Designing a nanobody against a barstar-domain protein, mutation by mutation

The target was a barstar (barnase inhibitor) domain-containing protein from Pseudomonadota. Barstar itself is known as the small protein that bacteria use to block their own ribonuclease, barnase.

Target sequence: MKIITLSIDFKEINNAAGFHDKFKQLFGFPDFYGNNFHAFIDCLTSLRIPEEGMTSINIKQNEYILLEVNNINQLPDNLKHDFLLSIQEVNSRSILFGEKASILLLLCKS

The binder was a nanobody, a single antibody domain that reaches its target mainly through three loops, CDR1, CDR2 and CDR3.

Starting design: DVQLVESGGGLVQPGGSLRLSCAASESVFIRRFMAWYRQGPGEQRELVAVITRKGAPYYADSVKGRFTISRDNAKNMVYLLMSNLRPEDTAVYYCNRFFDEPWGQGTQVTVSS

This is the structural model for those sequences.
């Protein structure tokens, strides 16, 4: 079992555009990324499907992303809601694929 | 204004087959992962199958080997071929590309002996 740790700090993210830009940079979403949560879910779903070409970071079946999420309380409520439900959907898709969840959240204050 | 319209449901005997269709109003949907969900009486909606942009299919364990998801990008359509149907497959079936978006009407599948 291998953990790949990534970190994001929501203290500096005030709106949807900033949210999507930070995740695009962090995971390397493609230039055609639509800056919306359905694209967000599809891109992250492809972490274990490198042939889809929707992330620059890819993981194997037995690997996991540990996403350190700092200051989630700083996100506007609608973004926080959509973010958490998106991660739930990504992990549900991984389970559908016969794998375990791919993204583990670690919630911190910094 | 974009609509996803499910069709092809009906009443079928156990062991029978049905093909569900999902029509999208705009071709932009064909650039997305598409999924079928179902909701049985008194149950929460559950994911049944996913098809990637490039056509790779994935299935819930309960339907693996019996259901086939496919897409026809030229017709802006997604399909679910259901074979060897069982009473527990009775549900309203929905297609969707949007997380947390309102669902369409769905199409009722009833498997009754």
């Amino acid at each position: 079992m291998k953990i790949i740790t990534l970190s994001i700090d929501f203290k500096e993210i005030n709106n949807a555009a900033g949210f999507h830009d930070k995740f695009k940079q962090l995971f390397g979403f493609p230039d055609f990324y639509g800056n919306n949560f359905h694209a967000f879910i599809d891109c992250l779903t492809s972490l274990r499907i490198p042939e889809e070409g929707m992330t620059s970071i890819n993981i194997k079946q037995n690997e996991y992303i540990l996403l350190e999420v700092n200051n989630i309380n700083q996100l506007p409520d609608n973004l926080k809601h959509d973010f958490l439900l998106s991660i739930q959907e990504v992990n549900s898709r991984s389970i559908l694929f016969g794998e375990k969840a791919s993204i583990l959240l670690l919630l911190c204050k910094s | 204004d974009v609509q996803l319209v499910e069709s092809g449901g009906g009443l079928v005997q156990p062991g029978g087959s049905l093909r569900l269709s999902c029509a999208a109003s705009e071709s932009v949907f064909i650039r997305r992962f598409m999924a079928w969900y179902r909701q049985g009486p008194g149950e929460q909606r559950e994911l049944v199958a996913v098809i990637t942009r490039k056509g790779a299919p994935y299935y819930a364990d309960s339907v693996k080997g019996r259901f086939t998801i496919s897409r026809d990008n030229a017709k802006n359509m997604v399909y679910l071929l259901m074979s060897n149907l069982r009473p527990e497959d009775t549900a309203v079936y929905y297609c969707n590309r949007f997380f947390d978006e309102p669902w369409g009407q769905g199409t009722q599948v009833t498997v009754s002996s």

Residues were numbered sequentially along each chain. Nothing here was measured at the bench: the structures and the outcomes alike were computed by a prediction model.

The site combined acidic and greasy surface. Asp42, Glu51, Glu52 and Glu89 of the target supplied negative charge, while Ile49, Met54, Leu96 and Phe97 offered hydrophobic patches, with His38 and Thr45 nearby. In the starting model, CDR1 of the binder placed Arg32 beside His38 and Asp42, and Phe33 against Asp42, Thr45, Glu52 and Met54. CDR2 set Thr52, Arg53 and Lys54 around Glu51 and Glu52, with Tyr58 on Ile49 and Phe97. In CDR3, Phe99 lay against Ile41 and Glu89. This design was the first reference.

Round 1. The mutations were p.Lys54Asn + p.Asp100Tyr. In the reference, the Lys54 side chain hydrogen-bonded to the backbone of the target's Glu51 and packed against Glu52, whereas Asp100, in CDR3, had no steady partner. The predicted effect was strongly negative, and the reference was kept. The model found no dependable placement for the double mutant, so there were no new contacts to read. Asparagine lacks lysine's positive charge, which may have mattered beside two glutamates, but the two mutations were not separated.

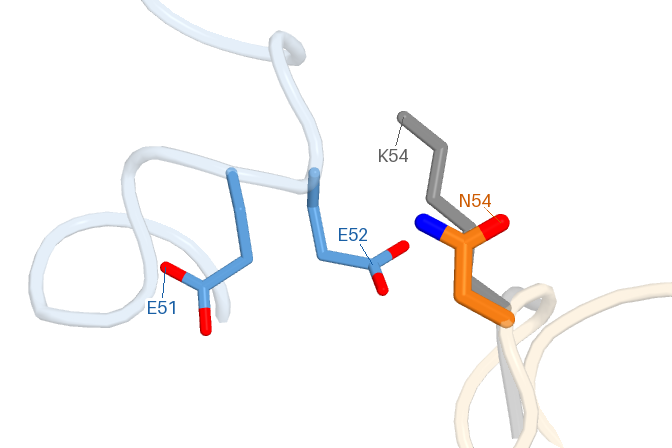
Close-up of p.Lys54Asn laid onto the earlier design's pose, with the old side chain in gray, the new one in orange and the target's Glu51 and Glu52 in blue. The close-ups each come from a single predicted structure, whose polar contacts are dashed; the text goes by what most predictions agree on, which may be fewer bonds.

Round 2. Next came p.Phe33Gln + p.Phe98Leu. Phe33 packed on Asp42, Thr45, Glu52 and Met54 of the target and hydrogen-bonded to Asp42 through its own backbone; Phe98, in CDR3, only grazed His38. The pair was heavily disfavored by the calculation, so the reference stood. No reliable pose emerged. Each mutation removed an aromatic ring, a plausible cause, though the blame could not be divided.

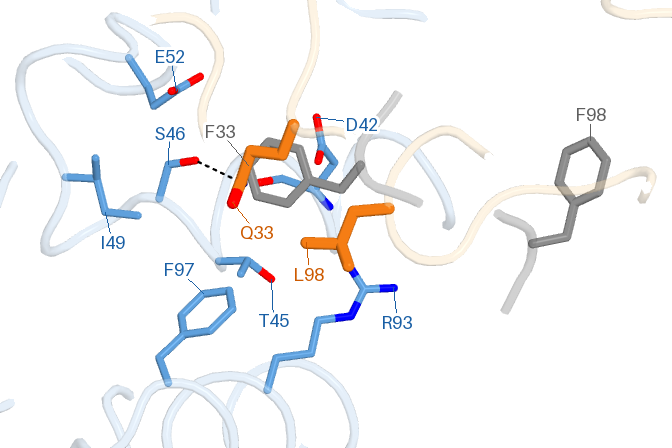
Close-up of p.Phe33Gln + p.Phe98Leu, with the target's Asp42, Thr45, Ser46, Ile49, Glu52, Arg93 and Phe97.

Round 3. The binder then carried p.Phe33Ser + p.Lys54Phe, which altered the CDR1 ring over Asp42, Thr45, Glu52 and Met54 together with the CDR2 lysine beside Glu51 and Glu52. This combination was predicted to weaken binding by a large margin, and it was not carried forward. Again the model could not settle the binder on the target. Serine is far smaller than phenylalanine, and phenylalanine has no charge to offer the glutamates; either loss might have contributed.

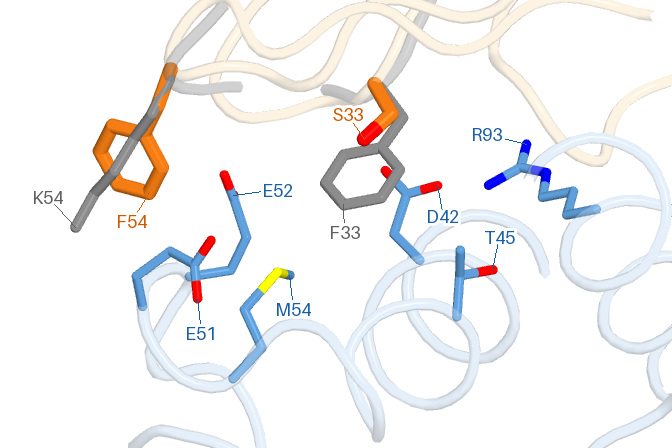
Close-up of p.Phe33Ser + p.Lys54Phe laid onto the earlier design's pose, with the target's Asp42, Thr45, Glu51, Glu52, Met54 and Arg93.

Round 4. Two CDR2 positions changed in p.Thr52Ser + p.Tyr59Ser. Thr52 hydrogen-bonded to Glu52 of the target and packed against it, while Tyr59 made only slight contact with Leu96. The predicted effect was close to neutral, and the reference remained in place. Ser52 kept the hydrogen bond to Glu52 but lost the packing, and Ser59 touched nothing steadily. The hydroxyl shared by threonine and serine probably accounted for the retained bond.

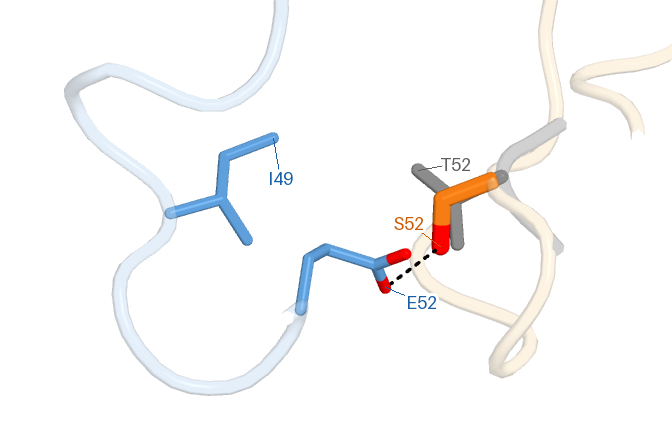
Close-up of p.Thr52Ser, with the target's Ile49 and Glu52.

Round 5. A single mutation, p.Phe99Ser, was made in CDR3, where Phe99 packed on Ile41 and Glu89 of the target. It was favored by the calculation and became the new reference. Ser99 hydrogen-bonded to Glu89, although the Lys54 side chain lost its hydrogen bond to the backbone of Glu51. A small polar residue likely suited the charged glutamate better than a greasy ring did.

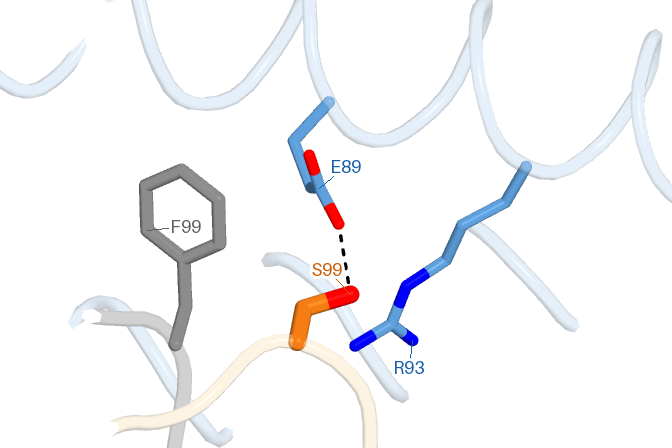
Close-up of p.Phe99Ser, with the old binder laid onto the new pose and the target's Glu89 and Arg93.

Round 6. The mutations p.Arg31Lys + p.Phe98Tyr followed. Arg31, in CDR1, lightly touched Phe32 and Asp42 of the target. In this reference Phe98 was well engaged, packing on Arg93, Leu96 and Phe97 and hydrogen-bonding to Arg93 through its backbone. The predicted effect was negative, and large; the reference was retained. With no trustworthy pose there was no contact-level explanation. Tyrosine's added hydroxyl may have sat poorly near Leu96 and Phe97, but the lysine was not tested apart from it.

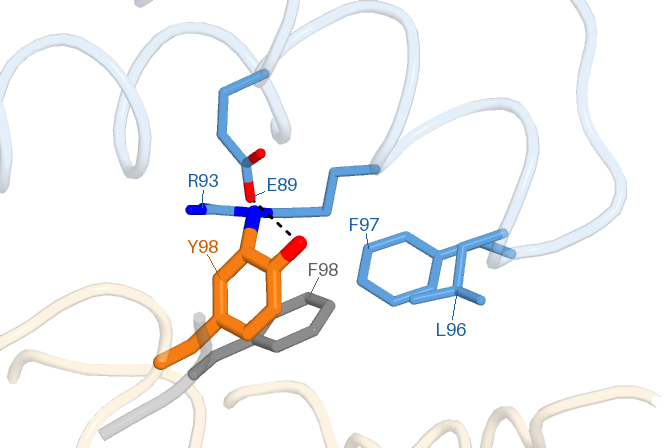
Close-up of p.Phe98Tyr, with the target's Glu89, Arg93, Leu96 and Phe97.

Round 7. Position 52 was revisited alone with p.Thr52Tyr, replacing the threonine that hydrogen-bonded to and packed on the target's Glu52. The calculation strongly disfavored it, and Thr52 stayed. The model gave no confident account of where the variant would sit. Tyrosine is much larger than threonine, so crowding was the likeliest explanation.

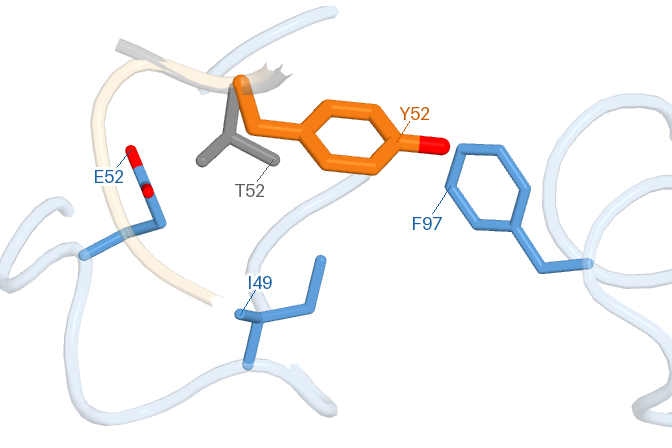
Close-up of p.Thr52Tyr laid onto the earlier design's pose, with the target's Ile49, Glu52 and Phe97.

Round 8. Neighboring CDR1 residues changed in p.Arg32Lys + p.Phe33Leu. Arg32 packed on His38 and formed a salt bridge with Asp42, though it also lay near the like-charged Arg93 of the target. Phe33 packed on Asp42 and Thr45, with its backbone hydrogen-bonded to Asp42. Binding was predicted to weaken greatly, and neither mutation was kept. The binding pose was left unresolved. Lysine preserved the charge and leucine the greasiness, so the missing aromatic ring at position 33 was one possible cause.

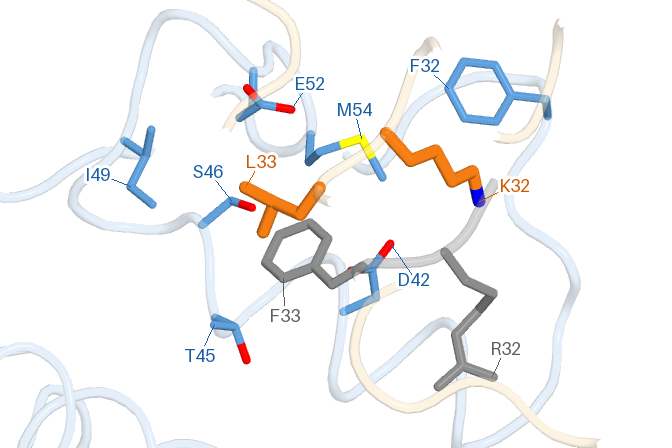
Close-up of p.Arg32Lys + p.Phe33Leu, with the target's Phe32, Asp42, Thr45, Ser46, Ile49, Glu52 and Met54.

Round 9. Here p.Phe98Tyr returned with a different partner, as p.Arg31Thr + p.Phe98Tyr. The starting contacts were those of round 6: a light touch from Arg31 on Phe32 and Asp42, and firm packing by Phe98 on Arg93, Leu96 and Phe97. The predicted effect was again severely negative, leaving the reference unchanged. No pose could be relied on. The shared tyrosine was a suspect in both rounds, yet position 31 had also changed both times.

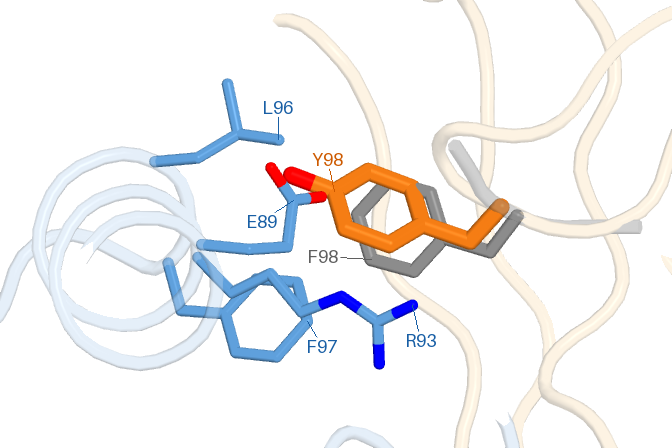
Close-up of p.Phe98Tyr laid onto the earlier design's pose, with the target's Glu89, Arg93, Leu96 and Phe97.

Round 10. CDR3 received p.Phe98Trp + p.Asp100Ala. Phe98 held Arg93, Leu96 and Phe97 as before, and Asp100 now hydrogen-bonded to His38 of the target. The pair was predicted to strengthen binding, and both mutations entered the reference. Trp98 reproduced every contact of Phe98, including the backbone hydrogen bond to Arg93, while Ala100 packed on His38. Elsewhere, the Arg32 side chain gained a hydrogen bond to the backbone of His38 and Phe33 regained Met54, but Leu47 lost Leu96 and Tyr58 lost Ile49. Tryptophan's larger aromatic surface may have helped, though the pair could not be credited separately.

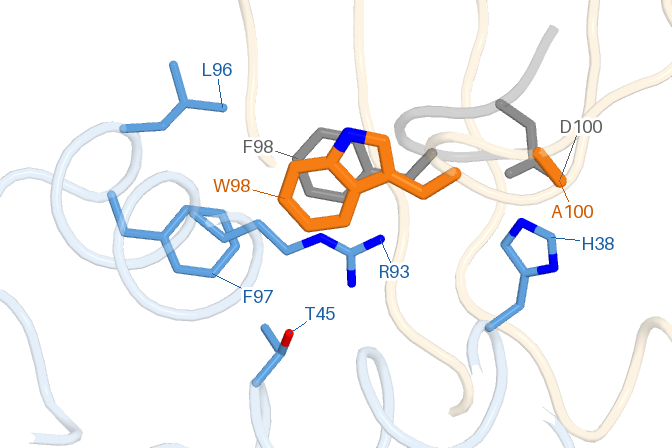
Close-up of p.Phe98Trp + p.Asp100Ala, with the target's His38, Thr45, Arg93, Leu96 and Phe97.

Round 11. The mutations were p.Arg53Asn + p.Ser99Asn. Arg53, in CDR2, packed on Phe32, Glu52 and Met54 of the target, formed a salt bridge with Glu52, and hydrogen-bonded there through both its side chain and its backbone. Ser99 hydrogen-bonded to Glu89. The calculation disfavored the change, and the reference was kept. Asn53 retained only faint contact with Glu52 and Met54, Asn99 merely brushed Glu89, and Arg32 lost its hydrogen bond to the backbone of His38. Loss of arginine's charge and reach was a reasonable inference, with Asn99 a possible contributor.

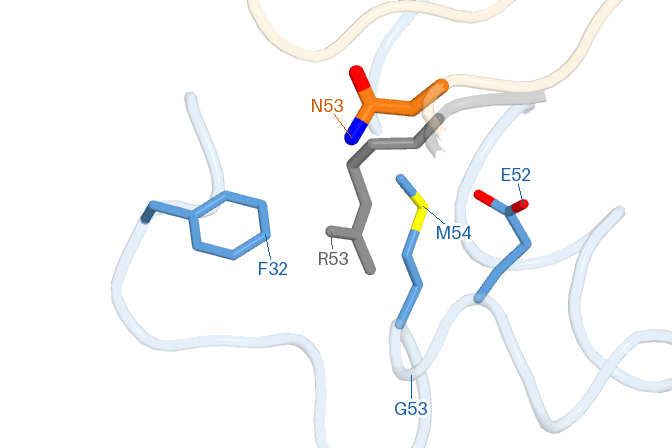
Close-up of p.Arg53Asn, with the target's Phe32, Glu52, Gly53 and Met54.

Round 12. CDR1 and CDR2 changed together in p.Arg31Tyr + p.Tyr58His. Arg31 packed on Phe32 of the target, and Tyr58 on Phe97. The predicted effect was positive, and both mutations joined the reference. Tyr31 kept the packing on Phe32; His58 packed on Leu96 and Phe97, and its side chain hydrogen-bonded to the backbone of Leu96. Arg32, however, lost its contacts with His38 and its salt bridge with Asp42. Histidine, both aromatic and polar, plausibly suited its spot, but the share due to Tyr31 was unknown.

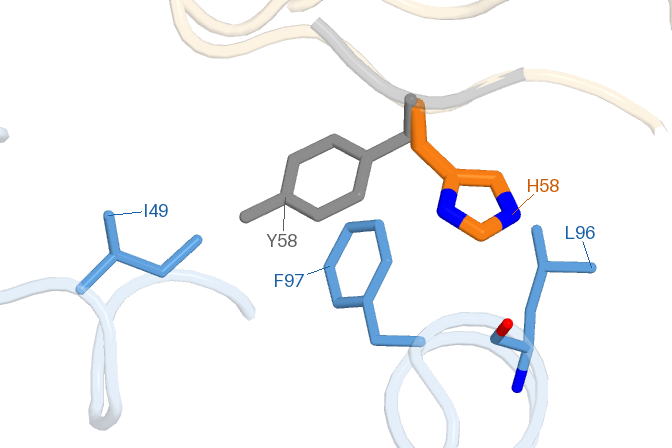
Close-up of p.Tyr58His, with the target's Ile49, Leu96 and Phe97.

Round 13. The next pair, p.Tyr31Glu + p.Phe33Ile, fell entirely in CDR1. Tyr31 packed on Phe32 of the target; Phe33 packed on Asp42, Thr45, Glu52 and Met54 and kept its backbone hydrogen bond to Asp42. A large loss of binding was predicted, so the reference held. The model offered no secure pose. Both mutations removed aromatic rings, which probably hurt, in proportions that could not be determined.

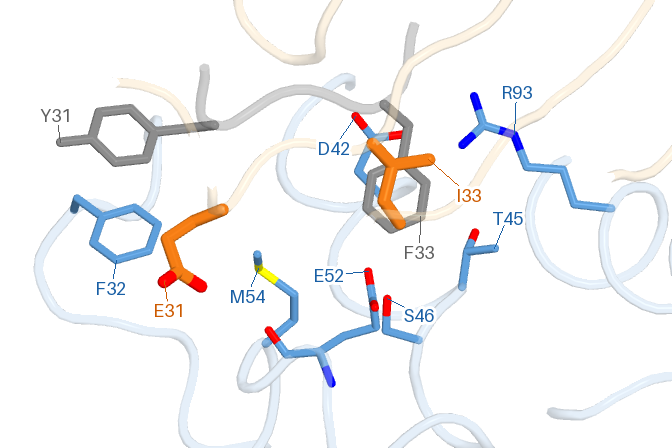
Close-up of p.Tyr31Glu + p.Phe33Ile, with the target's Phe32, Asp42, Thr45, Ser46, Glu52, Met54 and Arg93.

Round 14. Two conservative replacements were combined as p.Lys54Arg + p.Ser99Thr. Lys54 packed on Glu52 and hydrogen-bonded to it through its backbone; Ser99 packed on Glu89 and hydrogen-bonded to Glu89 and Arg93 of the target. The calculation saw essentially no difference, and the reference was left as it was. Arg54 and Thr99 repeated the listed contacts in full. The positive charge at 54 and the hydroxyl at 99 had both been conserved, the likely reason for so little change.

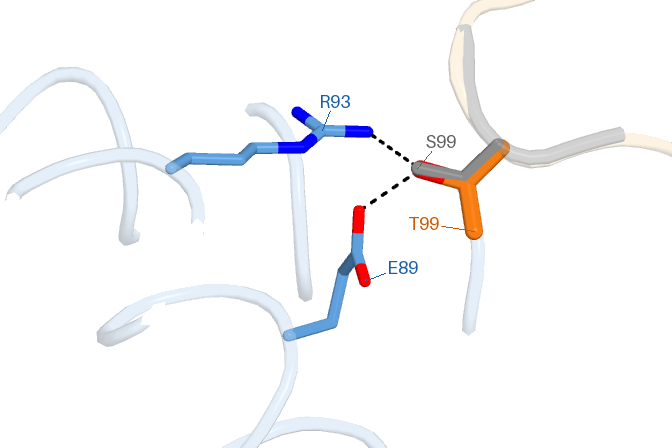
Close-up of p.Ser99Thr, with the target's Glu89 and Arg93.

Round 15. The mutations p.Gly55Trp + p.Ser99Gly touched CDR2 and CDR3. Gly55 made only passing contact with Glu52 of the target, while Ser99 held Glu89 and Arg93. Together they were strongly disfavored, and neither was adopted. Trp55 did find partners, packing on the target's Ile49, Phe97 and Glu99, but Gly99 had none and the whole pose shifted. Phe33 moved onto Ile49, and Val50 and Thr52 onto Phe97; Tyr31 left Phe32, and Phe33 gave up Met54 and its backbone hydrogen bond to Asp42. The bulk of tryptophan probably drove the shift, although the loss of Ser99 may have added to the damage.

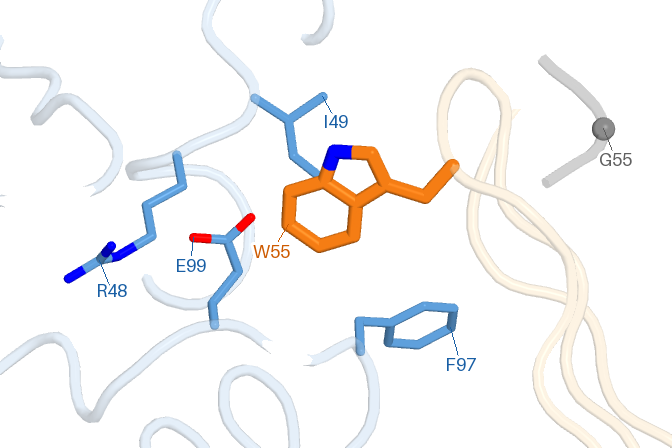
Close-up of p.Gly55Trp, with the old binder laid onto the new pose and the target's Arg48, Ile49, Phe97 and Glu99.

Round 16. Lys54 was tested by itself with p.Lys54Ser. It packed on Glu52 of the target and hydrogen-bonded to that residue through its backbone. The predicted effect was negative and large, and Lys54 was retained. Ser54 kept the backbone hydrogen bond and even added another to Glu52, but the packing was gone, and Arg53 no longer packed on Glu52 either. An extra hydrogen bond apparently did not make up for the missing charge and length.

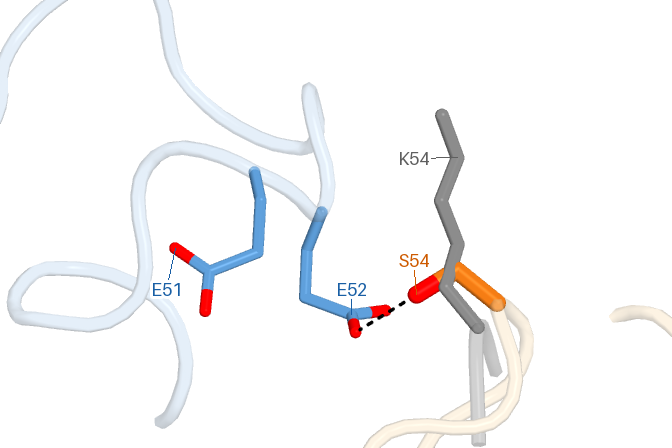
Close-up of p.Lys54Ser, with the target's Glu51 and Glu52.

Round 17. The single mutation p.Ala56Pro altered a CDR2 residue that had no steady contact with the target. Even so, it was predicted to weaken binding severely, and the reference was unchanged. Pro56 touched nothing itself, but its surroundings rearranged: Phe33 and Val50 packed on Phe97 and Lys54 on Glu51, while Phe33 lost Glu52, Met54 and its backbone hydrogen bond to Asp42. Proline's rigid ring may have disturbed the loop, an effect that reached the interface only indirectly.

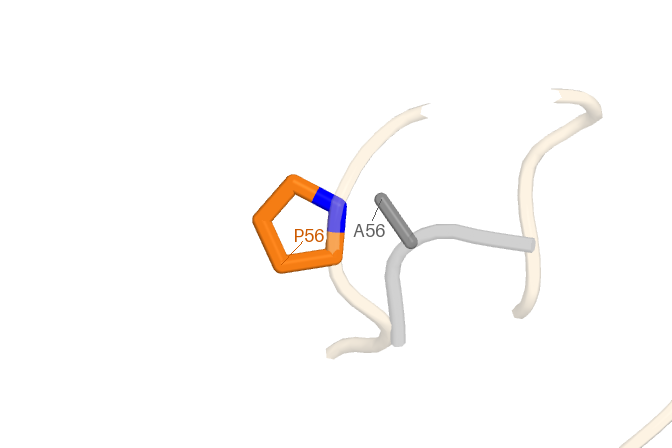
Close-up of p.Ala56Pro, with the old binder laid onto the new pose and no target residue close enough to be drawn.

Round 18. Last came p.Tyr31Met + p.Arg53Lys. Tyr31 packed on Phe32 of the target, and Arg53 on Phe32, Glu52 and Met54, with hydrogen bonds to Glu52 from both its backbone and its side chain. The pair was disfavored by the calculation, so the reference stayed. Met31 still packed on Phe32. Lys53 kept the backbone hydrogen bond and Met54, but lost its side-chain hydrogen bond and its packing on Phe32 and Glu52. Charge alone therefore seemed insufficient at position 53, though the methionine may have played a part.

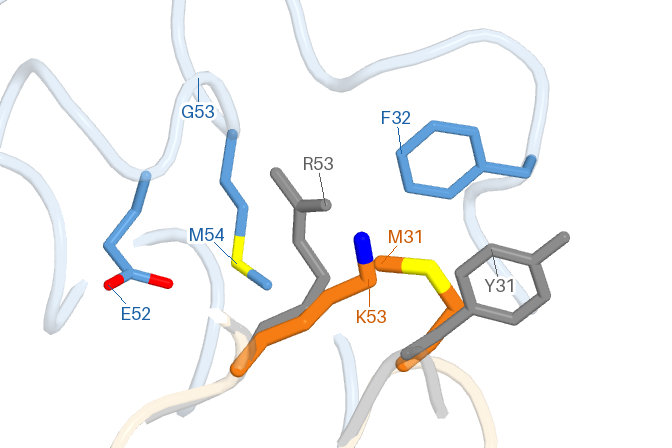
Close-up of p.Tyr31Met + p.Arg53Lys, with the target's Phe32, Glu52, Gly53 and Met54.

The best design overall was thus the reference set in round 12, carrying p.Arg31Tyr + p.Tyr58His + p.Phe98Trp + p.Phe99Ser + p.Asp100Ala. It was predicted to bind far better than the starting design, with moderate confidence in its modelled interface.

Final design: DVQLVESGGGLVQPGGSLRLSCAASESVFIYRFMAWYRQGPGEQRELVAVITRKGAPHYADSVKGRFTISRDNAKNMVYLLMSNLRPEDTAVYYCNRWSAEPWGQGTQVTVSS

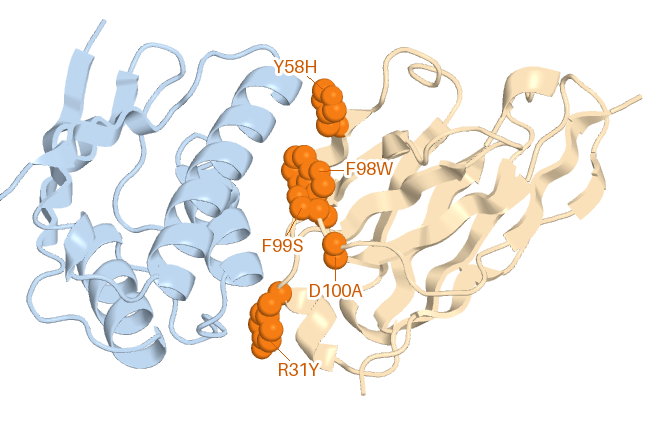
The whole final complex, with the target in pale blue, the binder in pale orange and the side chains that differ from the start as orange spheres.

What did this target want from a binder? The predictions favored a positive charge at position 54, facing the target's Glu51 and Glu52: arginine was tolerated there, while serine, tested alone, was costly. They also favored arginine at 53, where asparagine and lysine both accompanied losses, each alongside another mutation. Position 52 suited a small hydroxyl residue beside Glu52, and tyrosine was too much.

Aromatic residues appeared to carry the rest. Phe33 looked central, since glutamine, serine, leucine and isoleucine all coincided with large predicted losses, although never as single mutations. Tryptophan at 98, against Arg93, Leu96 and Phe97, arrived in a favorable pair with Ala100, whereas both pairs containing Tyr98 fared badly. Tyr31 on Phe32 and His58 on Leu96 and Phe97 also improved the prediction as a pair, so their separate worth stayed open.

At position 99, near Glu89 and Arg93, a small hydroxyl side chain was favored: serine clearly improved on phenylalanine, and threonine was equivalent. Asparagine and glycine appeared only in unfavorable pairs. The predictions advised against proline at 56 and gave reason for caution about bulk at 55, two positions with little direct contact where mutations nevertheless coincided with a rearranged interface.